Interviewer: What stands out at the site on this target, a cupin domain-containing protein from Micrococcales?

Designer: A tryptophan, set in a helix beside nonpolar isoleucines and followed shortly by a polar, acidic loop. The structures and outcomes described here are all computed, with nothing measured.

Interviewer: The binder is a nanobody, and both chains are numbered sequentially, without an antibody numbering scheme.

Target: MLHALRMRSTFYCHAELGEPWALEMPAIADSISFHVVTSGICWLRLPDADPRELRAGDLALVPHGLGHDLASTENAAPGPRVDLLPQHYVTEQYSVLHHGGTGRAAQLICGVVSFDDPAARQLMRALPPVIFVGGDTVSAASSIRDTLRLMAGELSRPQPGGEAVATRLADILVVQAIRAWIASDLDAGAGWLGALQDERIGRAL

Starting nanobody: DVQLQASGGGSVQAGGSLRLSCVASQNISDIPVVGWYRQVPGSQRERVALIFAGITDYAGSVEGRFTISRDNAKNSIYLQMNNLKPEDSAVYYCRAKDSRSYWGQGTQVTVSS

Modelled complex:
């Protein structure tokens, strides 16, 4: 299915943020950005799309390498570019970022995965500019979380071949996110069942 | 909002063939995922075949027997089903997905032994 997807390298950042905060993610050619909220709330904002709220367990994928930002609130002021902020590098491919104020905390796992395969480029261009995967998808959330945990382990404790293992885990993560996105809304009544439930709840209240 | 109309189901003996069609109410050439799914009463809806970014993907149980295609000029999605087996009996649903999923109403396929 997604066998043409070959990632070249991965950078992984653990972000510990406090309200108010915002981070600008620069456009990076031939790359995929991913953002996972591990605690708190994050807003993803693109110039030509409505802002989207991400809660703990949610994942966003930016397959075209477009510039975007992340913020503590929908209307937060623009923040600094993330690549210009001081970070604590655990390895060349893994950093920890502390940023923002003293308000409500959020923790994110962010990464940039580069590729140089023309087939991978064509595949990514076919996706929408942003993919959202909800953490309430039990099977997908478990697989994604396990993959992220393995990536964090590889990047935190360098061993021979660790960068190659992390890159293969990034391939798996991207495939898992795309599969979860394709699998979303498979329940025939997911959308209208939700609306029907809201009507019944509204009548009871 | 995209509406899908599925057709082409029916009854056929094992080993036979059917071709399912799904016509969209509007242009779907920019929709990245199109596919066919099936459901037997009491079971979850399962993937049969899909096209994602020009790449086809088949369930193992139908690979080599079924062929998915799309015709963007006709806003249509097709499923050619050959060498049908009784276990292929189900309601078949076409799907188109971007940020949302759009489903056809389903068409019954019944394969007798």
């Amino acid at each position: 299915m997604l066998h043409a997807l070959r990632m070249r390298s991965t950078f992984y950042c653990h972000a510990e943020l406090g309200e108010p905060w915002a981070l600008e993610m620069p456009a990076i050619a031939d790359s995929i950005s991913f953002h996972v909220v591990t605690s708190g709330i994050c807003w993803l904002r693109l110039p030509d799309a409505d802002p989207r709220e991400l809660r703990a367990g949610d994942l966003a994928l930016v397959p075209h390498g477009l510039g975007h930002d992340l913020a503590s609130t929908e209307n937060a002021a623009p923040g600094p570019r993330v690549d210009l902020l001081p970070q604590h590098y655990v390895t060349e491919q893994y950093s920890v970022l502390h940023h923002g104020g003293t308000g409500r905390a959020a923790q994110l796992i962010c990464g940039v995965v580069s590729f140089d395969d023309p087939a991978a480029r064509q595949l990514m261009r076919a996706l929408p500019p942003v993919i959202f995967v909800g953490g309430d998808t039990v099977s997908a959330a478990s697989s994604i979380r396990d993959t992220l945990r393995l990536m964090a382990g590889e990047l935190s404790r360098p061993q021979p071949g660790g960068e190659a293992v992390a890159t293969r885990l990034a391939d798996i993560l991207v495939v898992q996110a795309i599969r979860a996105w394709i699998a979303s809304d498979l329940d025939a009544g997911a959308g209208w069942l939700g609306a029907l439930q809201d009507e019944r709840i509204g009548r009871a209240l | 909002d995209v509406q899908l109309q599925a057709s082409g189901g029916g009854s056929v003996q094992a080993g036979g063939s059917l071709r399912l069609s799904c016509v969209a109410s509007q242009n779907i050439s920019d929709i990245p995922v199109v596919g066919w799914y099936r459901q037997v009463p009491g079971s979850q809806r399962e993937r049969v075949a899909l096209i994602f970014a020009g790449i086809t993907d088949y369930a193992g149980s139908v690979e080599g027997r079924f062929t998915i295609s799309r015709d963007n000029a006709k806003n249509s999605i097709y499923l050619q089903m050959n060498n049908l087996k009784p276990e292929d009996s189900a309601v078949y649903y076409c799907r188109a997905k971007d940020s949302r999923s759009y489903w056809g109403q389903g068409t019954q396929v019944t394969v007798s032994s």

How do they meet?

Designer: That tryptophan is the target's W181. The binder's P32, V33 and K97 rest against it, while F52 lies on the target's L123, L127, I178 and I182. The binder's R95, K97 and W103 hydrogen-bond along the stretch from W181 to D185. This design is the initial baseline.

Interviewer: The first candidate is D57Y/K97Y. How does it fare?

Designer: Predicted binding is much weaker. In the baseline, D57 in CDR2 touches the target's M1, and K97 in CDR3 hydrogen-bonds to W181 and S184 and forms a salt bridge with D185. Tyrosine cannot supply that positive charge, but no reliable pose emerges, and either swap could be responsible.

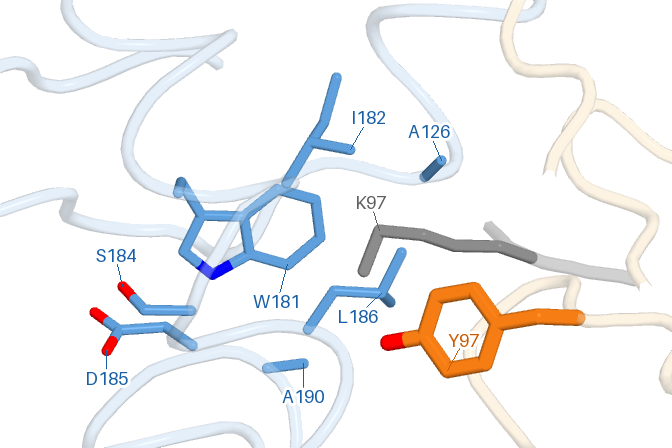
K97Y near the target's W181, I182, S184 and D185, with the old side chain gray, the new one orange and target residues blue. Only one of the repeated predictions is pictured each time, with dashes for its possible hydrogen bonds; only those that persist from model to model count as bonds in the text.

Interviewer: What about P32G/R95K?

Designer: The predicted effect is strongly negative. P32 in CDR1 sits against the target's A126 and W181, and R95 in CDR3 hydrogen-bonds to the backbone of I182 and S184. Glycine may loosen the loop, and lysine lacks arginine's broad hydrogen-bonding head. The pose is too uncertain to check either idea.

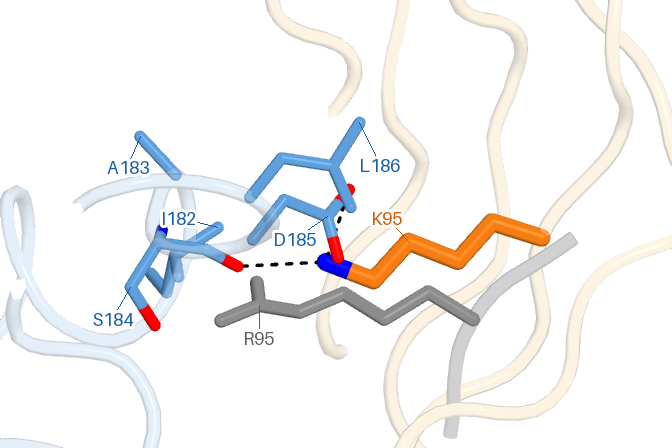
R95K beside the target's I182, S184 and D185.

Interviewer: And I55F/K97V?

Designer: Predicted binding is far weaker, with no dependable pose. I55 in CDR2 only grazes the target's M1 and L123, so K97 has more to lose: valine has neither its reach nor its charge. Still, the pairing leaves phenylalanine's own effect unknown.

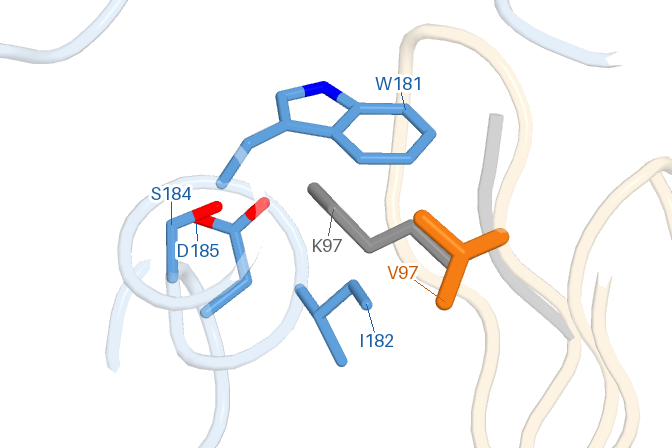
K97V, overlaid on the baseline pose, near the target's W181, S184 and D185.

Interviewer: What does D57Y do alone?

Designer: It makes predicted binding weaker. A bulky ring replaces the small acid beside the target's M1, and the pose becomes uncertain. That light contact hardly explains the loss, but the milder drop suggests K97Y adds harm in the earlier pair.

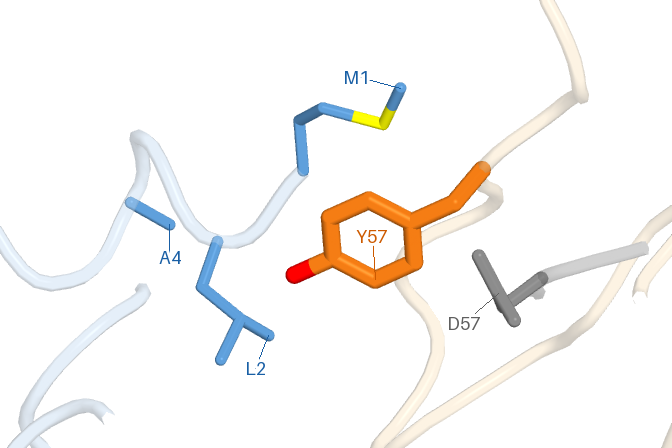
D57Y near the target's M1, L2 and A4.

Interviewer: How does P32V/S101H do?

Designer: It has a large negative predicted effect. Valine removes the proline ring from the target's A126 and W181, and histidine adds bulk where S101, in CDR3, meets D185. Without a trustworthy pose, I cannot divide the blame.

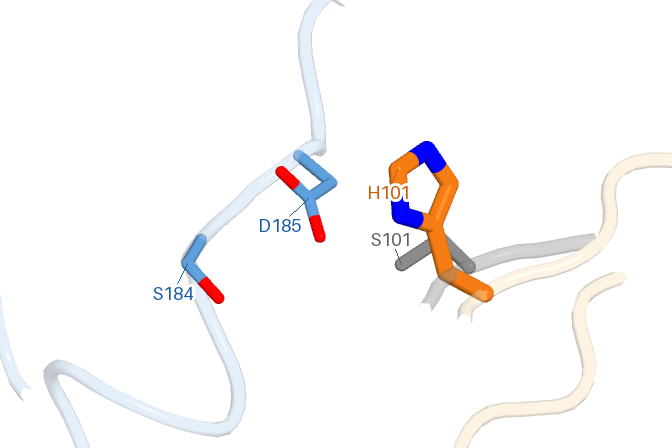
S101H, overlaid on the baseline pose, beside the target's S184 and D185.

Interviewer: Suppose the candidate is R95K/S101R.

Designer: Then predicted binding is much weaker. Arginine at 101 might seem a good partner for the target's D185, yet no convincing pose appears. Both candidates containing R95K fare poorly, hinting that charge alone cannot replace R95's backbone bonds, though neither isolates that swap.

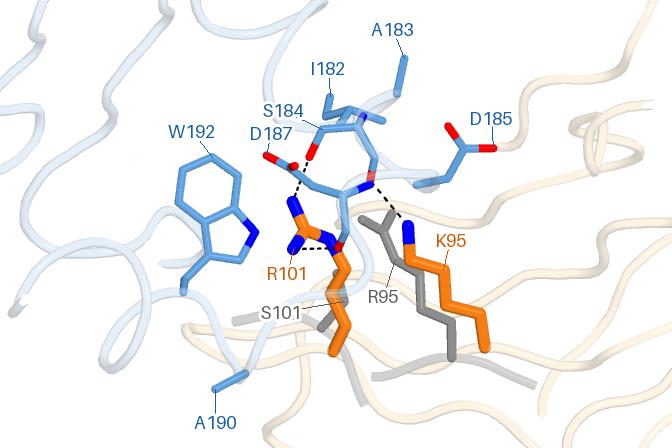
R95K/S101R near the target's I182, S184, D185 and D187.

Interviewer: What happens with I55L/R95A?

Designer: The predicted effect is heavily negative, and the pose is unresolved. Leucine is a modest change at a marginal contact, whereas alanine removes the side chain that bonds to the target's I182 and S184. I suspect R95A, without being able to separate them.

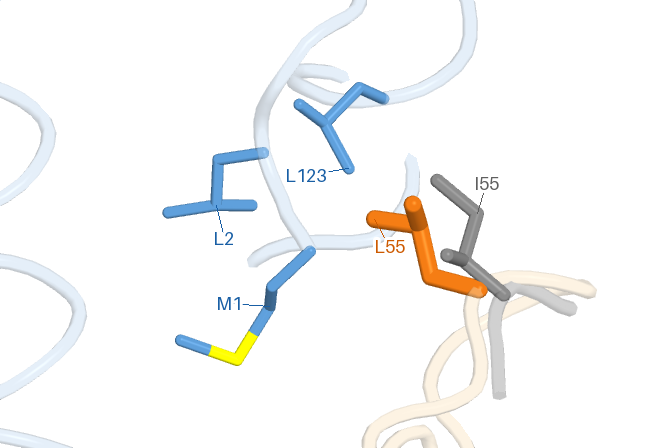
I55L, overlaid on the baseline pose, near the target's M1, L2 and L123.

Interviewer: And I55W?

Designer: Predicted binding is stronger. Where isoleucine only brushes the target, tryptophan lies against M1, A4 and A119, so its broad ring probably covers nonpolar surface that was out of reach. Elsewhere, the binder's K97 and S101 gain bonds to the S184 backbone, and W103 gains one to D185. The K97 salt bridge goes, as does packing on the target's L186. This candidate becomes the baseline.

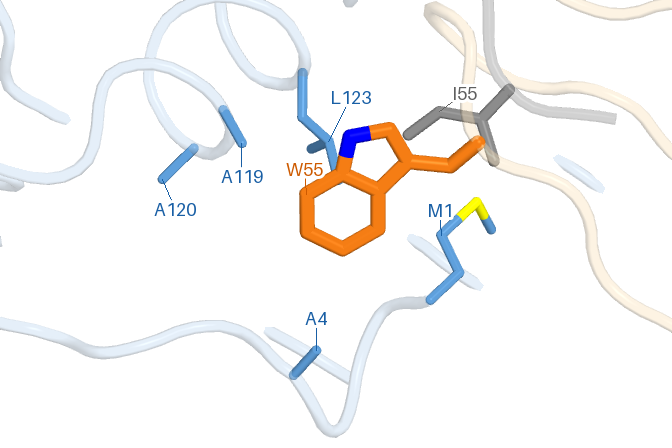
I55W among the target's M1, A4, A119 and L123.

Interviewer: What does R95F do to that baseline?

Designer: Its predicted effect is negative. Phenylalanine rests on the target's I182 but cannot make arginine's hydrogen bonds. The binder shifts, gaining CDR1 contacts with Q122 and L123 while V33 leaves W181 and F52 leaves L127. The new packing apparently fails to compensate.

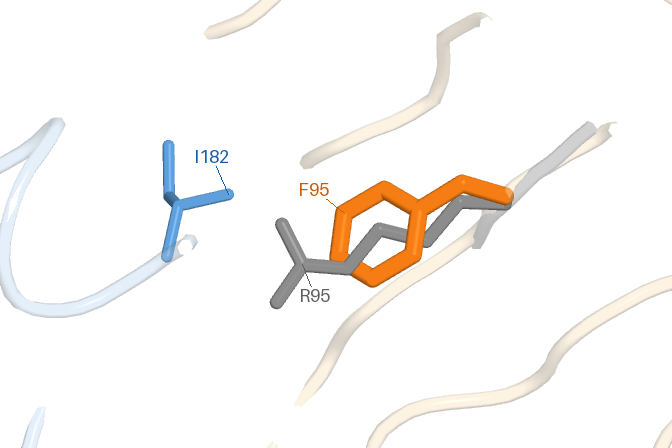
R95F beside the target's I182, with the old binder overlaid on the new pose.

Interviewer: How about D30N?

Designer: Predicted binding is essentially unchanged. Neither side chain at this CDR1 position keeps a steady hold on the target, which may be why the charge matters little. The binder's R95 picks up a salt bridge with D185, but the swap is not kept.

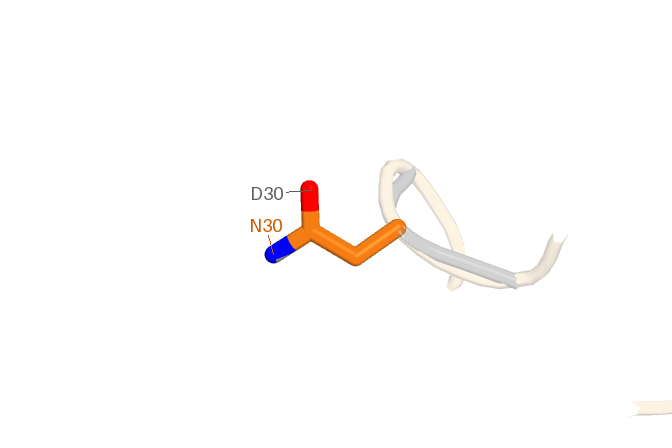
D30N, with the old binder overlaid on the new pose and no target residue close enough to draw.

Interviewer: And D30N/W55R?

Designer: That gives weaker predicted binding. Position 30 again has no steady contact, and arginine at 55 keeps the target's M1 but loses A4 and A119. Since D30N alone is neutral, W55R is the likely cause: a flexible, charged side chain seems a poor cover for those alanines.

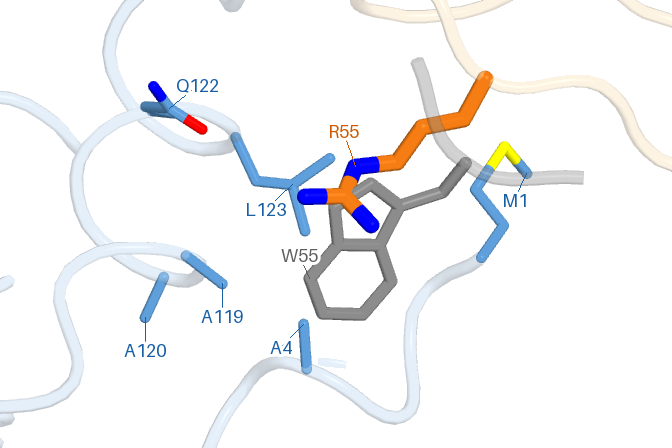
W55R near the target's M1, A4 and A119.

Interviewer: What comes of V33D?

Designer: Far weaker predicted binding, with no credible pose. V33 in CDR1 lies against the target's W181. Aspartate there would probably have to shed water to sit on a nonpolar surface, a costly exchange.

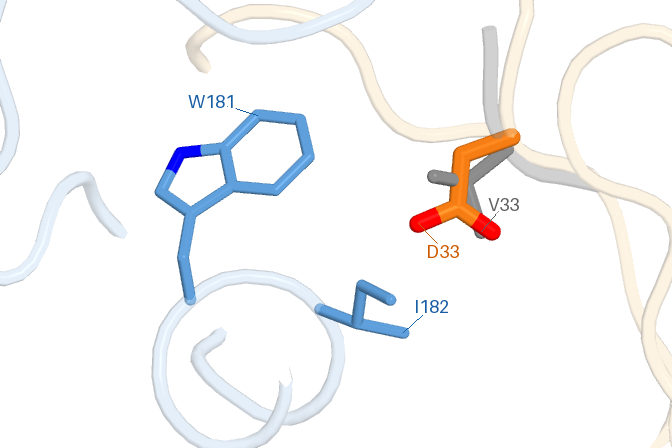
V33D, overlaid on the baseline pose, beside the target's W181 and I182.

Interviewer: What about D98Y/S99T?

Designer: The predicted effect is strongly positive. In the baseline these CDR3 residues only skim the target, D98 at W181 and S99 at L186 and D187. Now the pose shifts, and Y98 nestles against L127, P128, L196, Q197 and R200, with backbone hydrogen bonds to W181 and Q197. T99 touches P128 and L193 and hydrogen-bonds to L193 and Q197.

The binder's V2 and Q26 also reach the target's I201, and N27 makes a backbone bond with G202. An aromatic ring plausibly suits this largely nonpolar patch, while threonine offers both a methyl and a hydroxyl. The swaps share the credit, and both join W55 in the new baseline.

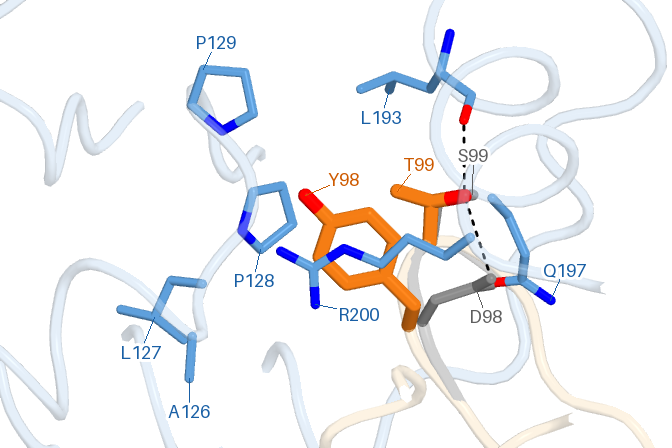
D98Y/S99T near the target's L127, P128, L193, Q197 and R200, with the old binder overlaid on the new pose.

Interviewer: How does R95F fare in this setting?

Designer: Predicted binding is much weaker. R95 here has a salt bridge with the target's D185 as well as its bonds to I182 and S184, and phenylalanine keeps only a contact with I182. The binder again slides toward Q122, giving up I201 and G202. I infer that arginine helps hold the whole arrangement in place.

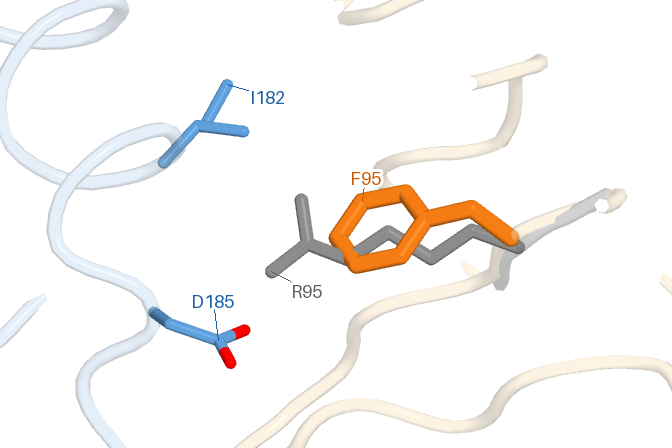
R95F near the target's I182 and D185, with the old binder overlaid on the new pose.

Interviewer: And Y98M?

Designer: The predicted effect is large and negative. Methionine merely grazes the target's W181, leaving tyrosine's patch behind, and the shifted binder loses I201 and G202. T99 is still present, so it cannot sustain the gain with methionine beside it. Position 98 seems to need tyrosine's shape, beyond simply being nonpolar.

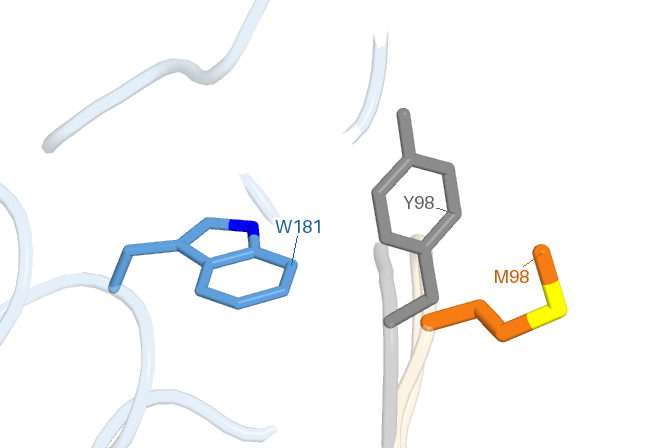
Y98M near the target's W181, with the old binder overlaid on the new pose.

Interviewer: What does S29N/I31V do?

Designer: Predicted binding comes out weaker. In CDR1, position 29 loses its faint touch on the target's A204, while the smaller valine at 31 still meets I201. The binder's R100 loses a salt bridge with D198, although K97 gains one with D187 and a hydrogen bond to S184. These mixed changes do not clearly explain the result or single out either swap.

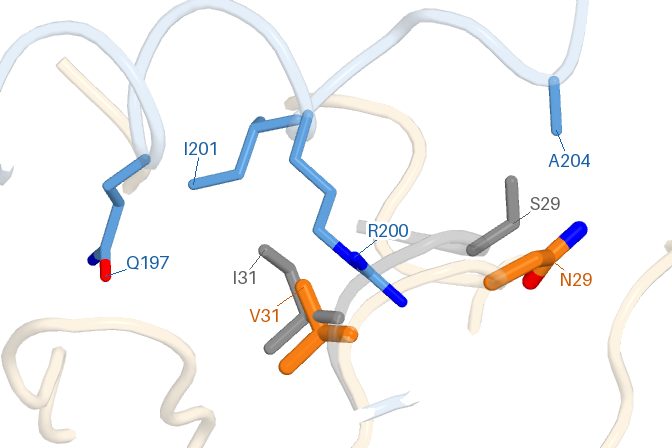
S29N/I31V near the target's R200, I201 and A204.

Interviewer: Which design is best overall?

Designer: The one carrying I55W/D98Y/S99T, with a confidently modelled interface and much stronger predicted binding than the start.

Its sequence: DVQLQASGGGSVQAGGSLRLSCVASQNISDIPVVGWYRQVPGSQRERVALIFAGWTDYAGSVEGRFTISRDNAKNSIYLQMNNLKPEDSAVYYCRAKYTRSYWGQGTQVTVSS

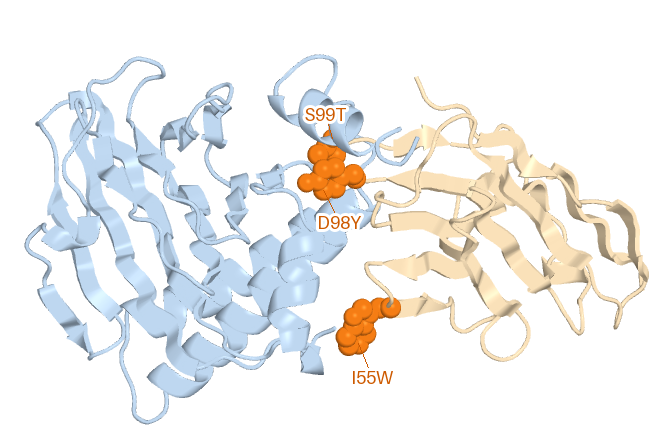
The whole final complex, with the target pale blue, the binder pale orange and side chains that differ from the start as orange spheres.

Interviewer: So what does this target want from a binder?

Designer: The predictions favor nonpolar cover around the target's W181 and I182, supplied by the binder's V33 and F52, with R95 and K97 bonding to the neighboring backbone. They favor tyrosine at 98, accompanied by threonine at 99, against the patch formed by P128, L193, L196 and Q197. That pose also brings CDR1 onto I201 and G202. Tryptophan is preferred at 55, although its contacts are not among the steady ones in the final pose.

They disfavor an acid at 33, phenylalanine at 95, methionine at 98, tyrosine at 57 and probably arginine at 55. Keeping P32, K97 and S101 looks prudent, though each is changed only alongside another swap.